The starting design is a nanobody of 113 residues that sits against a helical surface of its target, a DUF2383 domain-containing protein from Vibrio. All structures and changes in binding described here are computational predictions, not experimental observations.

Target sequence: MSNQNILSIVNLIKSGNIIYERAISNIKSDKMKNNLFDIYTVKKCAELKLRSLTYYAKNQQDEIPASYTINARERCIEAEEKNGTSNEDLYLMHLEGVEKKIISDIESLLTTTPNLEGKNKLQKVKNEMENCRDQIHRMREH

Starting nanobody: DVQLQASGGGSVQAGGSLRLSCVASQNLSQFVQLGWYRQVPGSQRERVALILEKFTFLAGSVEGRFTISRDNAKNSIYLQMNNLKPEDSAVYYCRAQTFDSYWGQGTQVTVSS

Here is the predicted structure of the unmutated complex.
């Protein structure tokens, strides 16, 4: 497994977590904030789990936020400025998209790297991200 | 390994105040989440107050009455409890989380009417 691929997934999680932070800060519904706070905790723990895999590489560093999330953040900021109204579905839409991208990237790495040290940990993180995606999807349906 | 030592519980009349303390054996900066939970017999532990990164969170039932804080120099987490009510009687547990959760041993709070 390429250390660069794991770093890419860590960067995506880390950059996506900024959207969670904005959602928690701007959404007014206490019930929704509680749900997002629980999901955000899982996301931060997943970030730490994957960072432990990157320390074995020693020669790589986490330098740049994932570009995938930059556009999502900009659109959320624009909506926040427009009327001060929280746009709950806009945040949830982008968060669901980030989770789908993370899951896809992990699955791609798992399928291309048999006999990988840390494969079990990466699989567990994938399962956790699938649960996060499903929770966000359910929040959007109501 | 990480150890948490909770203290500051006791008996108090309704309307009174208590301050709970929890001392960690390691630097607090290594934890993702720090917080206080409480439990009455026969119920699940319930979330009272959390610190996660730059966010703090209080359960609705204690908002405006309780304050969570931390002192990194003392490796300590605090719960200031004001205007206590009999419903606040419980065993209070501190928690610190990374990959795993670490729990304090609990400290009893009893509020009499």

Residues are numbered sequentially along each chain, not by an antibody numbering scheme. The binder's CDR2 loop lays L52, E53, F55 and F57 over a patch centred on target F37 and Y40, with E53 also forming a salt bridge to target K44. In CDR1, V32 rests against target K44 and Q33 donates or accepts a hydrogen bond at target T41. Framework residue R47 pairs with target D38, and F99 in CDR3 covers target L48 and K49. Every mutation below is made in the binder, starting from the running best.

## Trial 1: F99Y

F99Y adds a hydroxyl to the CDR3 ring that lies on target L48 and K49. Computed binding is essentially unchanged, and the starting design stays. Y99 keeps K49 but loses L48, while binder E53 slips off target Y40. These contacts seem to carry little weight here.

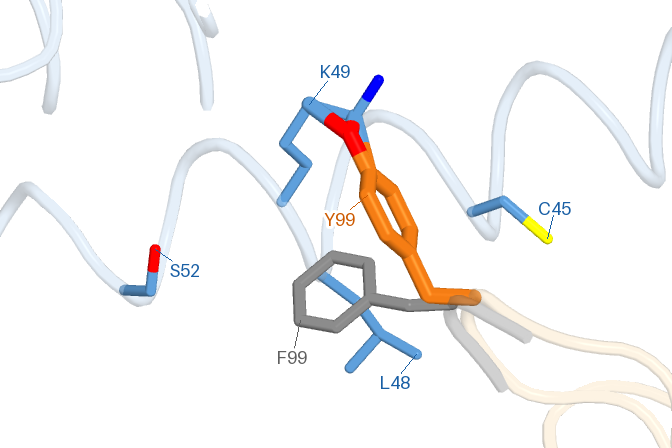
F99Y near target L48 and K49, with the old side chain in gray, the new one in orange and target residues in blue. Throughout, dashed lines are the polar contacts of just the one model drawn; the discussion ignores those that don't recur across predictions.

## Trial 2: F55Y

F55Y makes the same substitution in CDR2, where the ring touches target E21, I24, F37 and Y40. The variant underperforms in silico and is dropped. The model cannot place it reliably, so there are no new contacts to inspect. A hydroxyl needs both room and a hydrogen-bonding partner, and this largely nonpolar patch may not provide them.

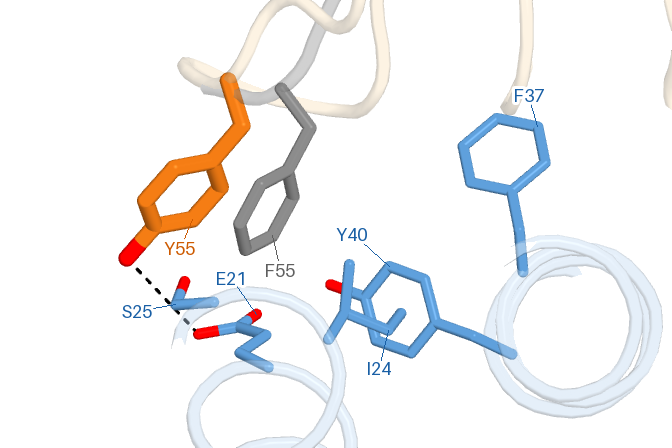
F55Y with target E21, I24, F37 and Y40.

## Trial 3: F99A

F99A replaces the ring over target L48 and K49 with a methyl group. The predicted effect is neutral, and the mutation is not kept. A99 still touches K49, which suggests that the large aromatic group contributes little overall.

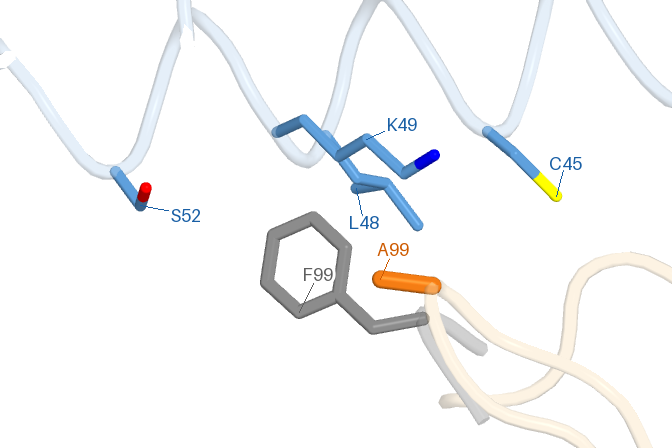
F99A beside target L48 and K49.

## Trial 4: V32F, L52Y, F55V, Q97V

V32F and L52Y enlarge side chains that contact target K44 and target F37, Y40 and T41, respectively. F55V shrinks the ring at target I24 and its neighbours, and Q97V replaces a glutamine that grazes target T41. Computed binding goes down, and the set is discarded. No dependable pose emerges. The added rings may crowd the interface, but no single mutation can be blamed.

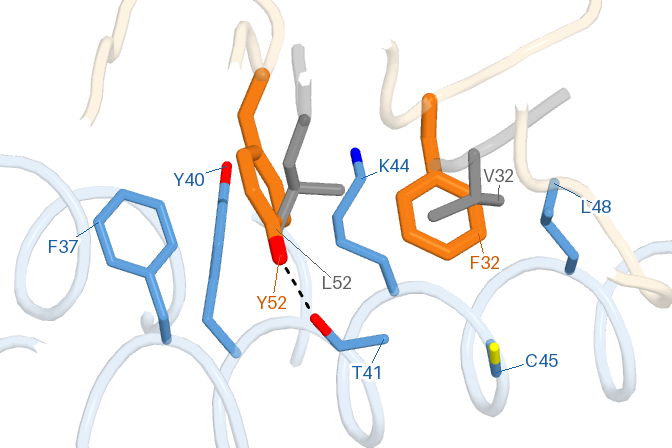
V32F and L52Y facing target F37, Y40, T41 and K44.

## Trial 5: V32W, K54N, F57H, Q97V

V32W puts an indole in place of the valine on target K44, and F57H makes the ring on target N34 and F37 more polar. K54N changes a residue with no lasting contact, and Q97V again replaces the glutamine near target T41. The variant performs on a par with the running best in silico and is not adopted.

W32 now lies on target L48 and K49, H57 retains F37, V97 brushes C45, and N54 stays clear. Binder R47 gains contact with target F37, but Q33 loses its hydrogen bond and E53 its packing. The interface appears to rearrange, with gains offsetting losses.

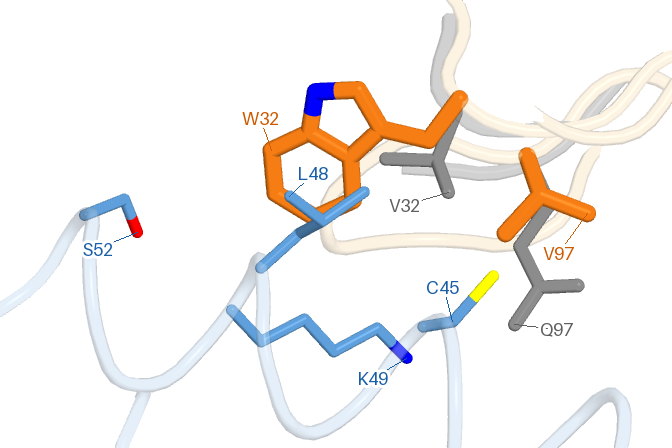
V32W and Q97V near target C45, L48 and K49, with the old binder laid onto the new pose.

## Trial 6: E53S, F55A, F57A, F99Y

E53S removes the salt bridge to target K44, F55A and F57A strip away the rings around target F37, and F99Y alters the ring on target L48 and K49. Computed binding holds about level, so the starting design remains.

S53 loses touch with the target, while A55 keeps I24, A57 keeps F37 and Y99 keeps K49. Elsewhere, the backbone of binder L58 forms a hydrogen bond with target N34, and binder E63 meets target D30. Smaller side chains may allow a closer approach that compensates for the lost surface.

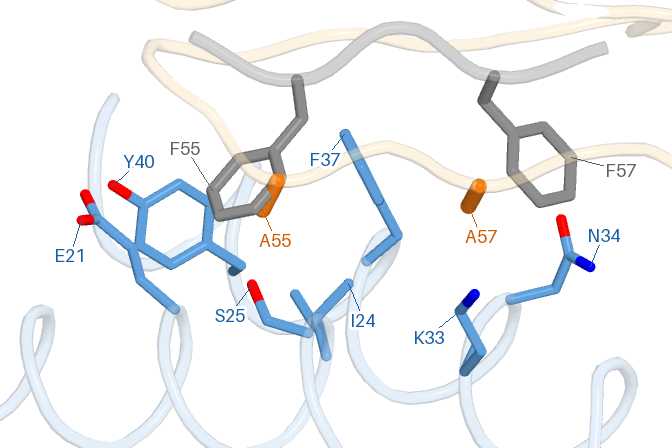
F55A and F57A with target I24, N34, F37 and Y40.

## Trial 7: Q33H

Q33H swaps the flexible amide that hydrogen-bonds to target T41 for an imidazole. The predicted effect is negative, and glutamine stays. The resulting pose is too uncertain to interpret. Histidine can form hydrogen bonds, but its shorter, stiffer side chain may fit poorly beside T41.

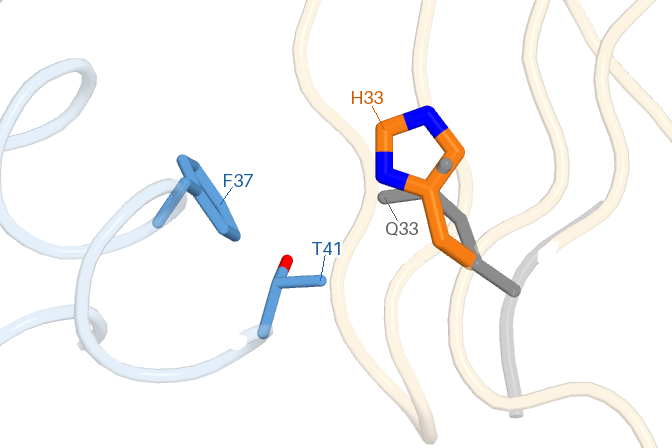
Q33H next to target F37 and T41.

## Trial 8: F99V

F99V puts a small branched side chain where the ring covers target L48 and K49. Computed binding goes up, and this variant becomes the running best. V99 touches K49, just as tyrosine and alanine do, so the contacts do not explain the gain. Valine's branching may favor a useful loop conformation.

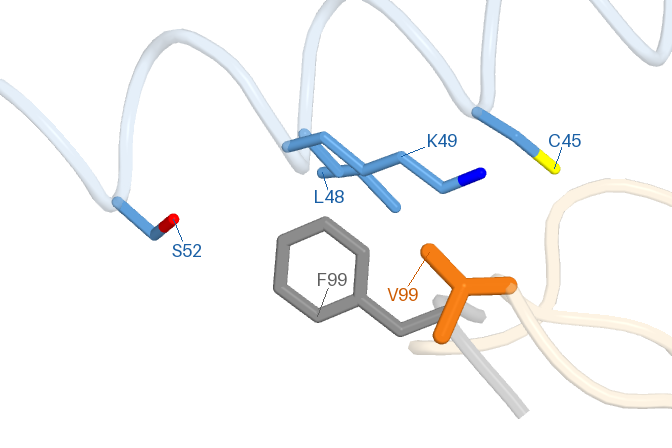
F99V alongside target L48 and K49.

## Trial 9: V32D

In the running best, binder V32 nestles against target K44, C45 and L48. V32D introduces a carboxylate there. Computed binding goes down sharply, with no trustworthy pose, and the mutation is rejected. Although K44 is positively charged, the surface formed by its hydrocarbon stem, C45 and L48 is nonpolar. Stripping water from aspartate probably costs more than the nearby charge repays.

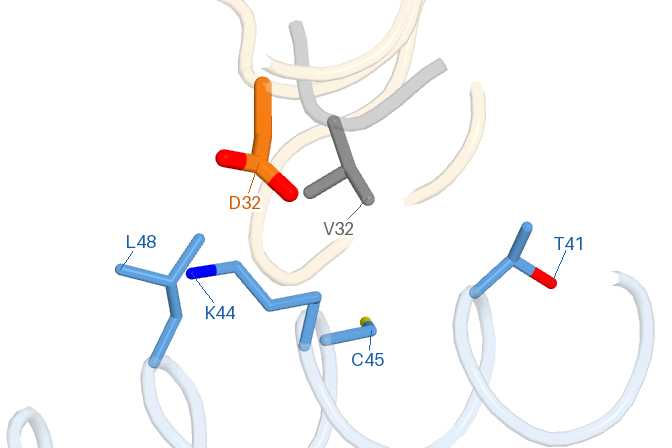
V32D facing target K44, C45 and L48.

## Trial 10: Q33R, L50I, T56I, F57N

Q33R lengthens and charges the partner of target T41, and L50I reshapes a side chain on target F37. T56I changes a residue without a regular contact, while F57N replaces the ring on target N34 and F37. Together they have no appreciable predicted effect and are not carried forward.

R33 keeps the hydrogen bond to T41, packs against it and adds a salt bridge to target D38. I50 stays on F37, I56 just reaches it, and N57 touches it while hydrogen-bonding to N34. The new polar bonds may only repay the cost of displacing water.

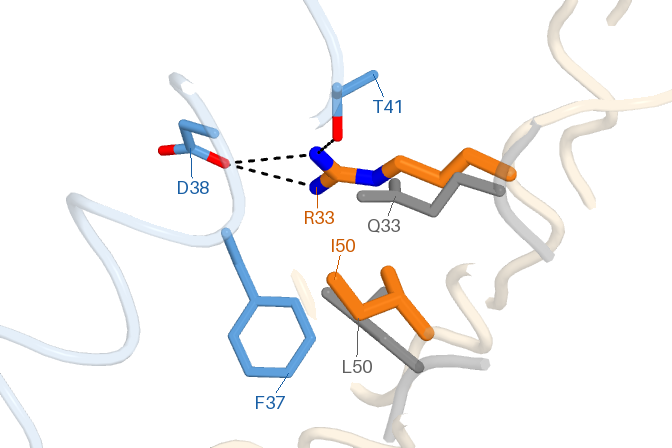
Q33R and L50I with target F37, D38 and T41.

## Trial 11: L58Y

L58Y enlarges a CDR2 residue that makes no sustained contact with the target. In silico the variant matches the running best, which is retained. Y58 also stays clear of the target, the likely reason it matters so little.

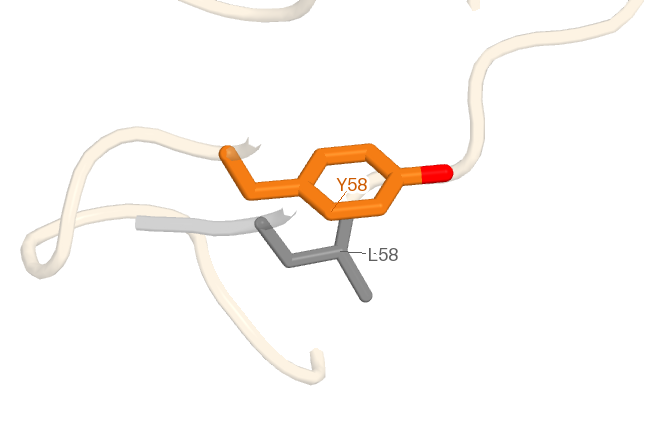
L58Y, with no target residue close enough to be drawn.

## Trial 12: Q33I, K54D, F55L, V99I

Q33I removes the amide bonded to target T41, and K54D reverses a charge at the edge of target E21. F55L replaces the ring now on target E21 and F37, and V99I extends the side chain on target K49. This combination underperforms in silico and is set aside.

I33 lies against target T41 and C45 without the hydrogen bond, and I99 reaches L48 as well as K49. D54 makes no contact, and L55 only skims E21 and Y40. Binder R47 gains contacts with target N34 and F37, and target C45 trades binder V32 for Q97. Looser CDR2 packing or repulsion between D54 and E21 could contribute, but the causes cannot be separated.

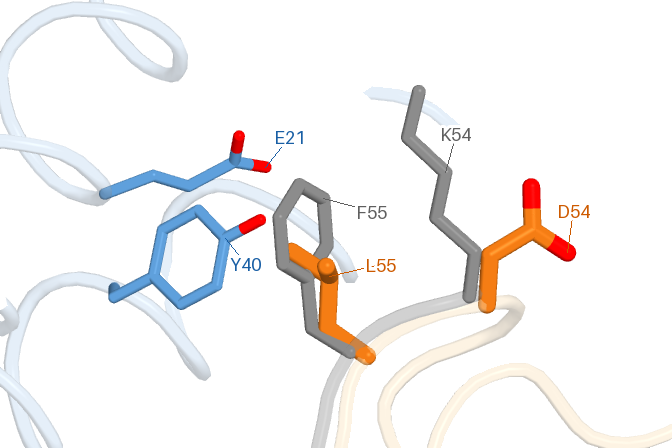
F55L and K54D near target E21 and Y40, with the old binder laid onto the new pose.

## Trial 13: Q30G

Q30G removes a CDR1 side chain that has no stable contact with the target. Computed binding scarcely moves, and the running best stands. G30 makes no contact either, and the loop apparently tolerates the added flexibility.

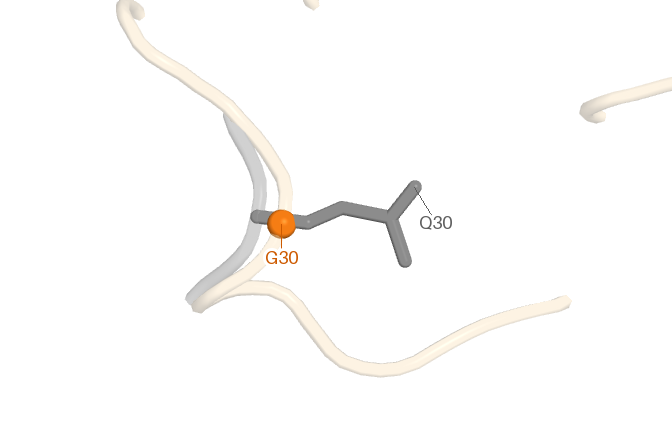
Q30G, with no target residue within drawing range.

## Trial 14: Q97L

Q97L makes nonpolar a CDR3 residue that only lightly touches target T41 and C45. The predicted effect is strongly positive, giving a new running best. L97 packs against C45, and binder F55 gains contact with target S25. Cysteine is fairly hydrophobic, so leucine probably covers it without the penalty of burying an amide. Valine, tried only alongside other mutations, merely brushes C45 in trial 5, so reach may matter too.

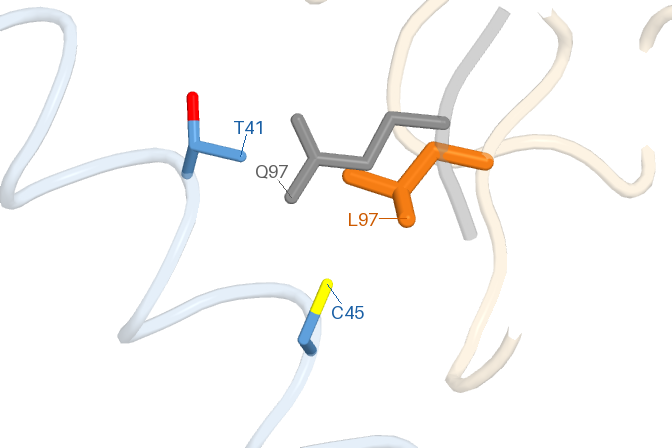
Q97L beside target T41 and C45.

## Trial 15: Q30D, F57W, L58Y, T98A

F57W enlarges the ring on target N34 and F37, and T98A trims a residue at the fringe of target C45 and L48. Q30D and L58Y change positions away from the target. The variant outperforms the running best in silico, and all four mutations are carried forward.

W57 stays on F37 and adds a hydrogen bond to N34. A98 remains a marginal contact, while D30 and Y58 make none. Tryptophan's pairing of an aromatic face with an NH donor is a plausible explanation, but F57W is never tested alone.

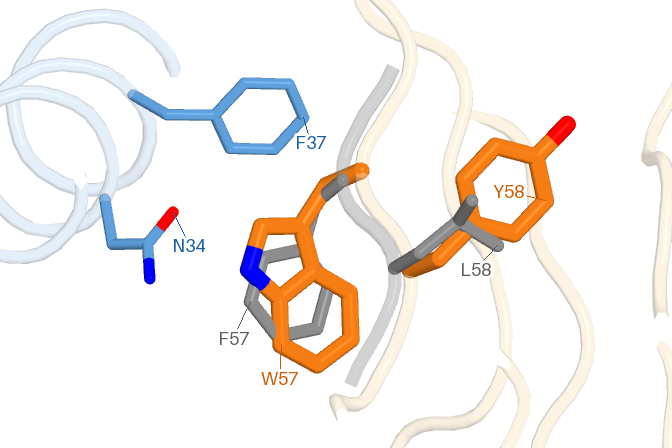
F57W and L58Y, shown with target N34 and F37.

## Trial 16: L52G, E53D, F55V, V99F

L52G deletes the side chain on target F37, Y40 and T41. E53D shortens the partner of target Y40 and K44, and F55V shrinks the ring spanning target E21 to Y40. V99F restores the aromatic group at target L48 and K49, both of which valine now touches. Computed binding goes down steeply, and the running best is kept.

G52 contacts nothing, D53 keeps only the salt bridge, and V55 loses target I24 and S25. F99 covers the same residues as valine. Binder K54 gains target E21, but V32 loses C45 and L48, and Q33 no longer packs on T41. Hollowing out the central contact probably loosens its surroundings, though each mutation's share is unknown.

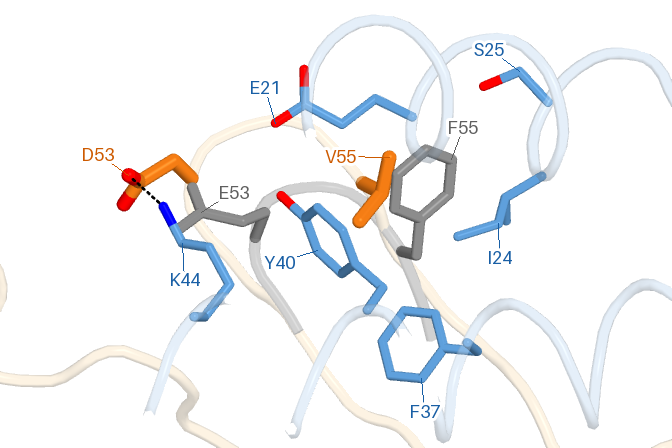
F55V and E53D among target E21, I24, F37, Y40 and K44.

## Trial 17: L97S

L97S replaces the leucine on target C45 with a small polar residue. The variant underperforms by a wide margin in silico, so leucine stays. S97 no longer reaches the target, supporting the inference that nonpolar coverage of C45 matters.

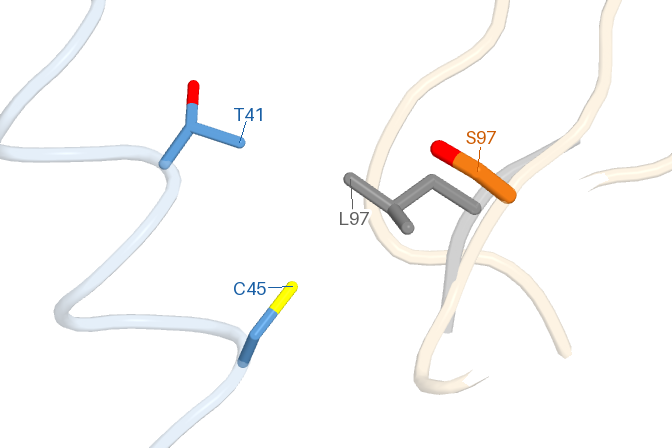
L97S near target T41 and C45.

## The final design

The best design overall comes from trial 15 and carries Q30D, F57W, L58Y, Q97L, T98A and F99V. Its predicted binding is far better than that of the starting design, and its interface is modelled with confidence.

Final nanobody: DVQLQASGGGSVQAGGSLRLSCVASQNLSDFVQLGWYRQVPGSQRERVALILEKFTWYAGSVEGRFTISRDNAKNSIYLQMNNLKPEDSAVYYCRALAVDSYWGQGTQVTVSS

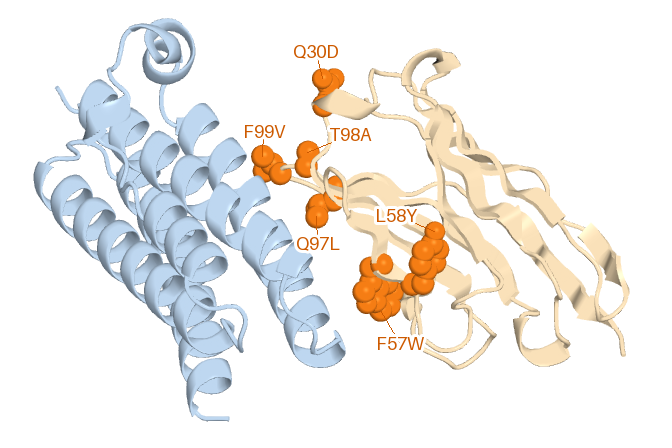
The final complex, with the target in pale blue, the binder in pale orange and side chains that differ from the start as orange spheres.

## What this target wants from a binder

The predictions favor nonpolar coverage of two neighbouring helical patches. At target C45, L48 and the stems of K44 and K49, they favor aliphatic residues: leucine at binder position 97 most clearly, with valine at 32 and 99. Around target F37 and Y40, the best design uses binder L50, L52, F55 and W57, although smaller residues at 55 and 57 are tolerated in some combinations.

Polar contacts complete the modelled interface: binder Q33 with target T41, R47 with D38, E53 with K44, and W57 with N34. Position 33 appears to suit a long, flexible hydrogen-bonding side chain, though extra polar bonds do not guarantee a gain. Binder positions 30 and 58 accept the substitutions tried.

The predictions argue against aspartate at binder position 32, histidine at 33, tyrosine at 55 and a polar residue at 97. They also disfavor the combination that shrinks L52, E53 and F55 while restoring the ring at 99.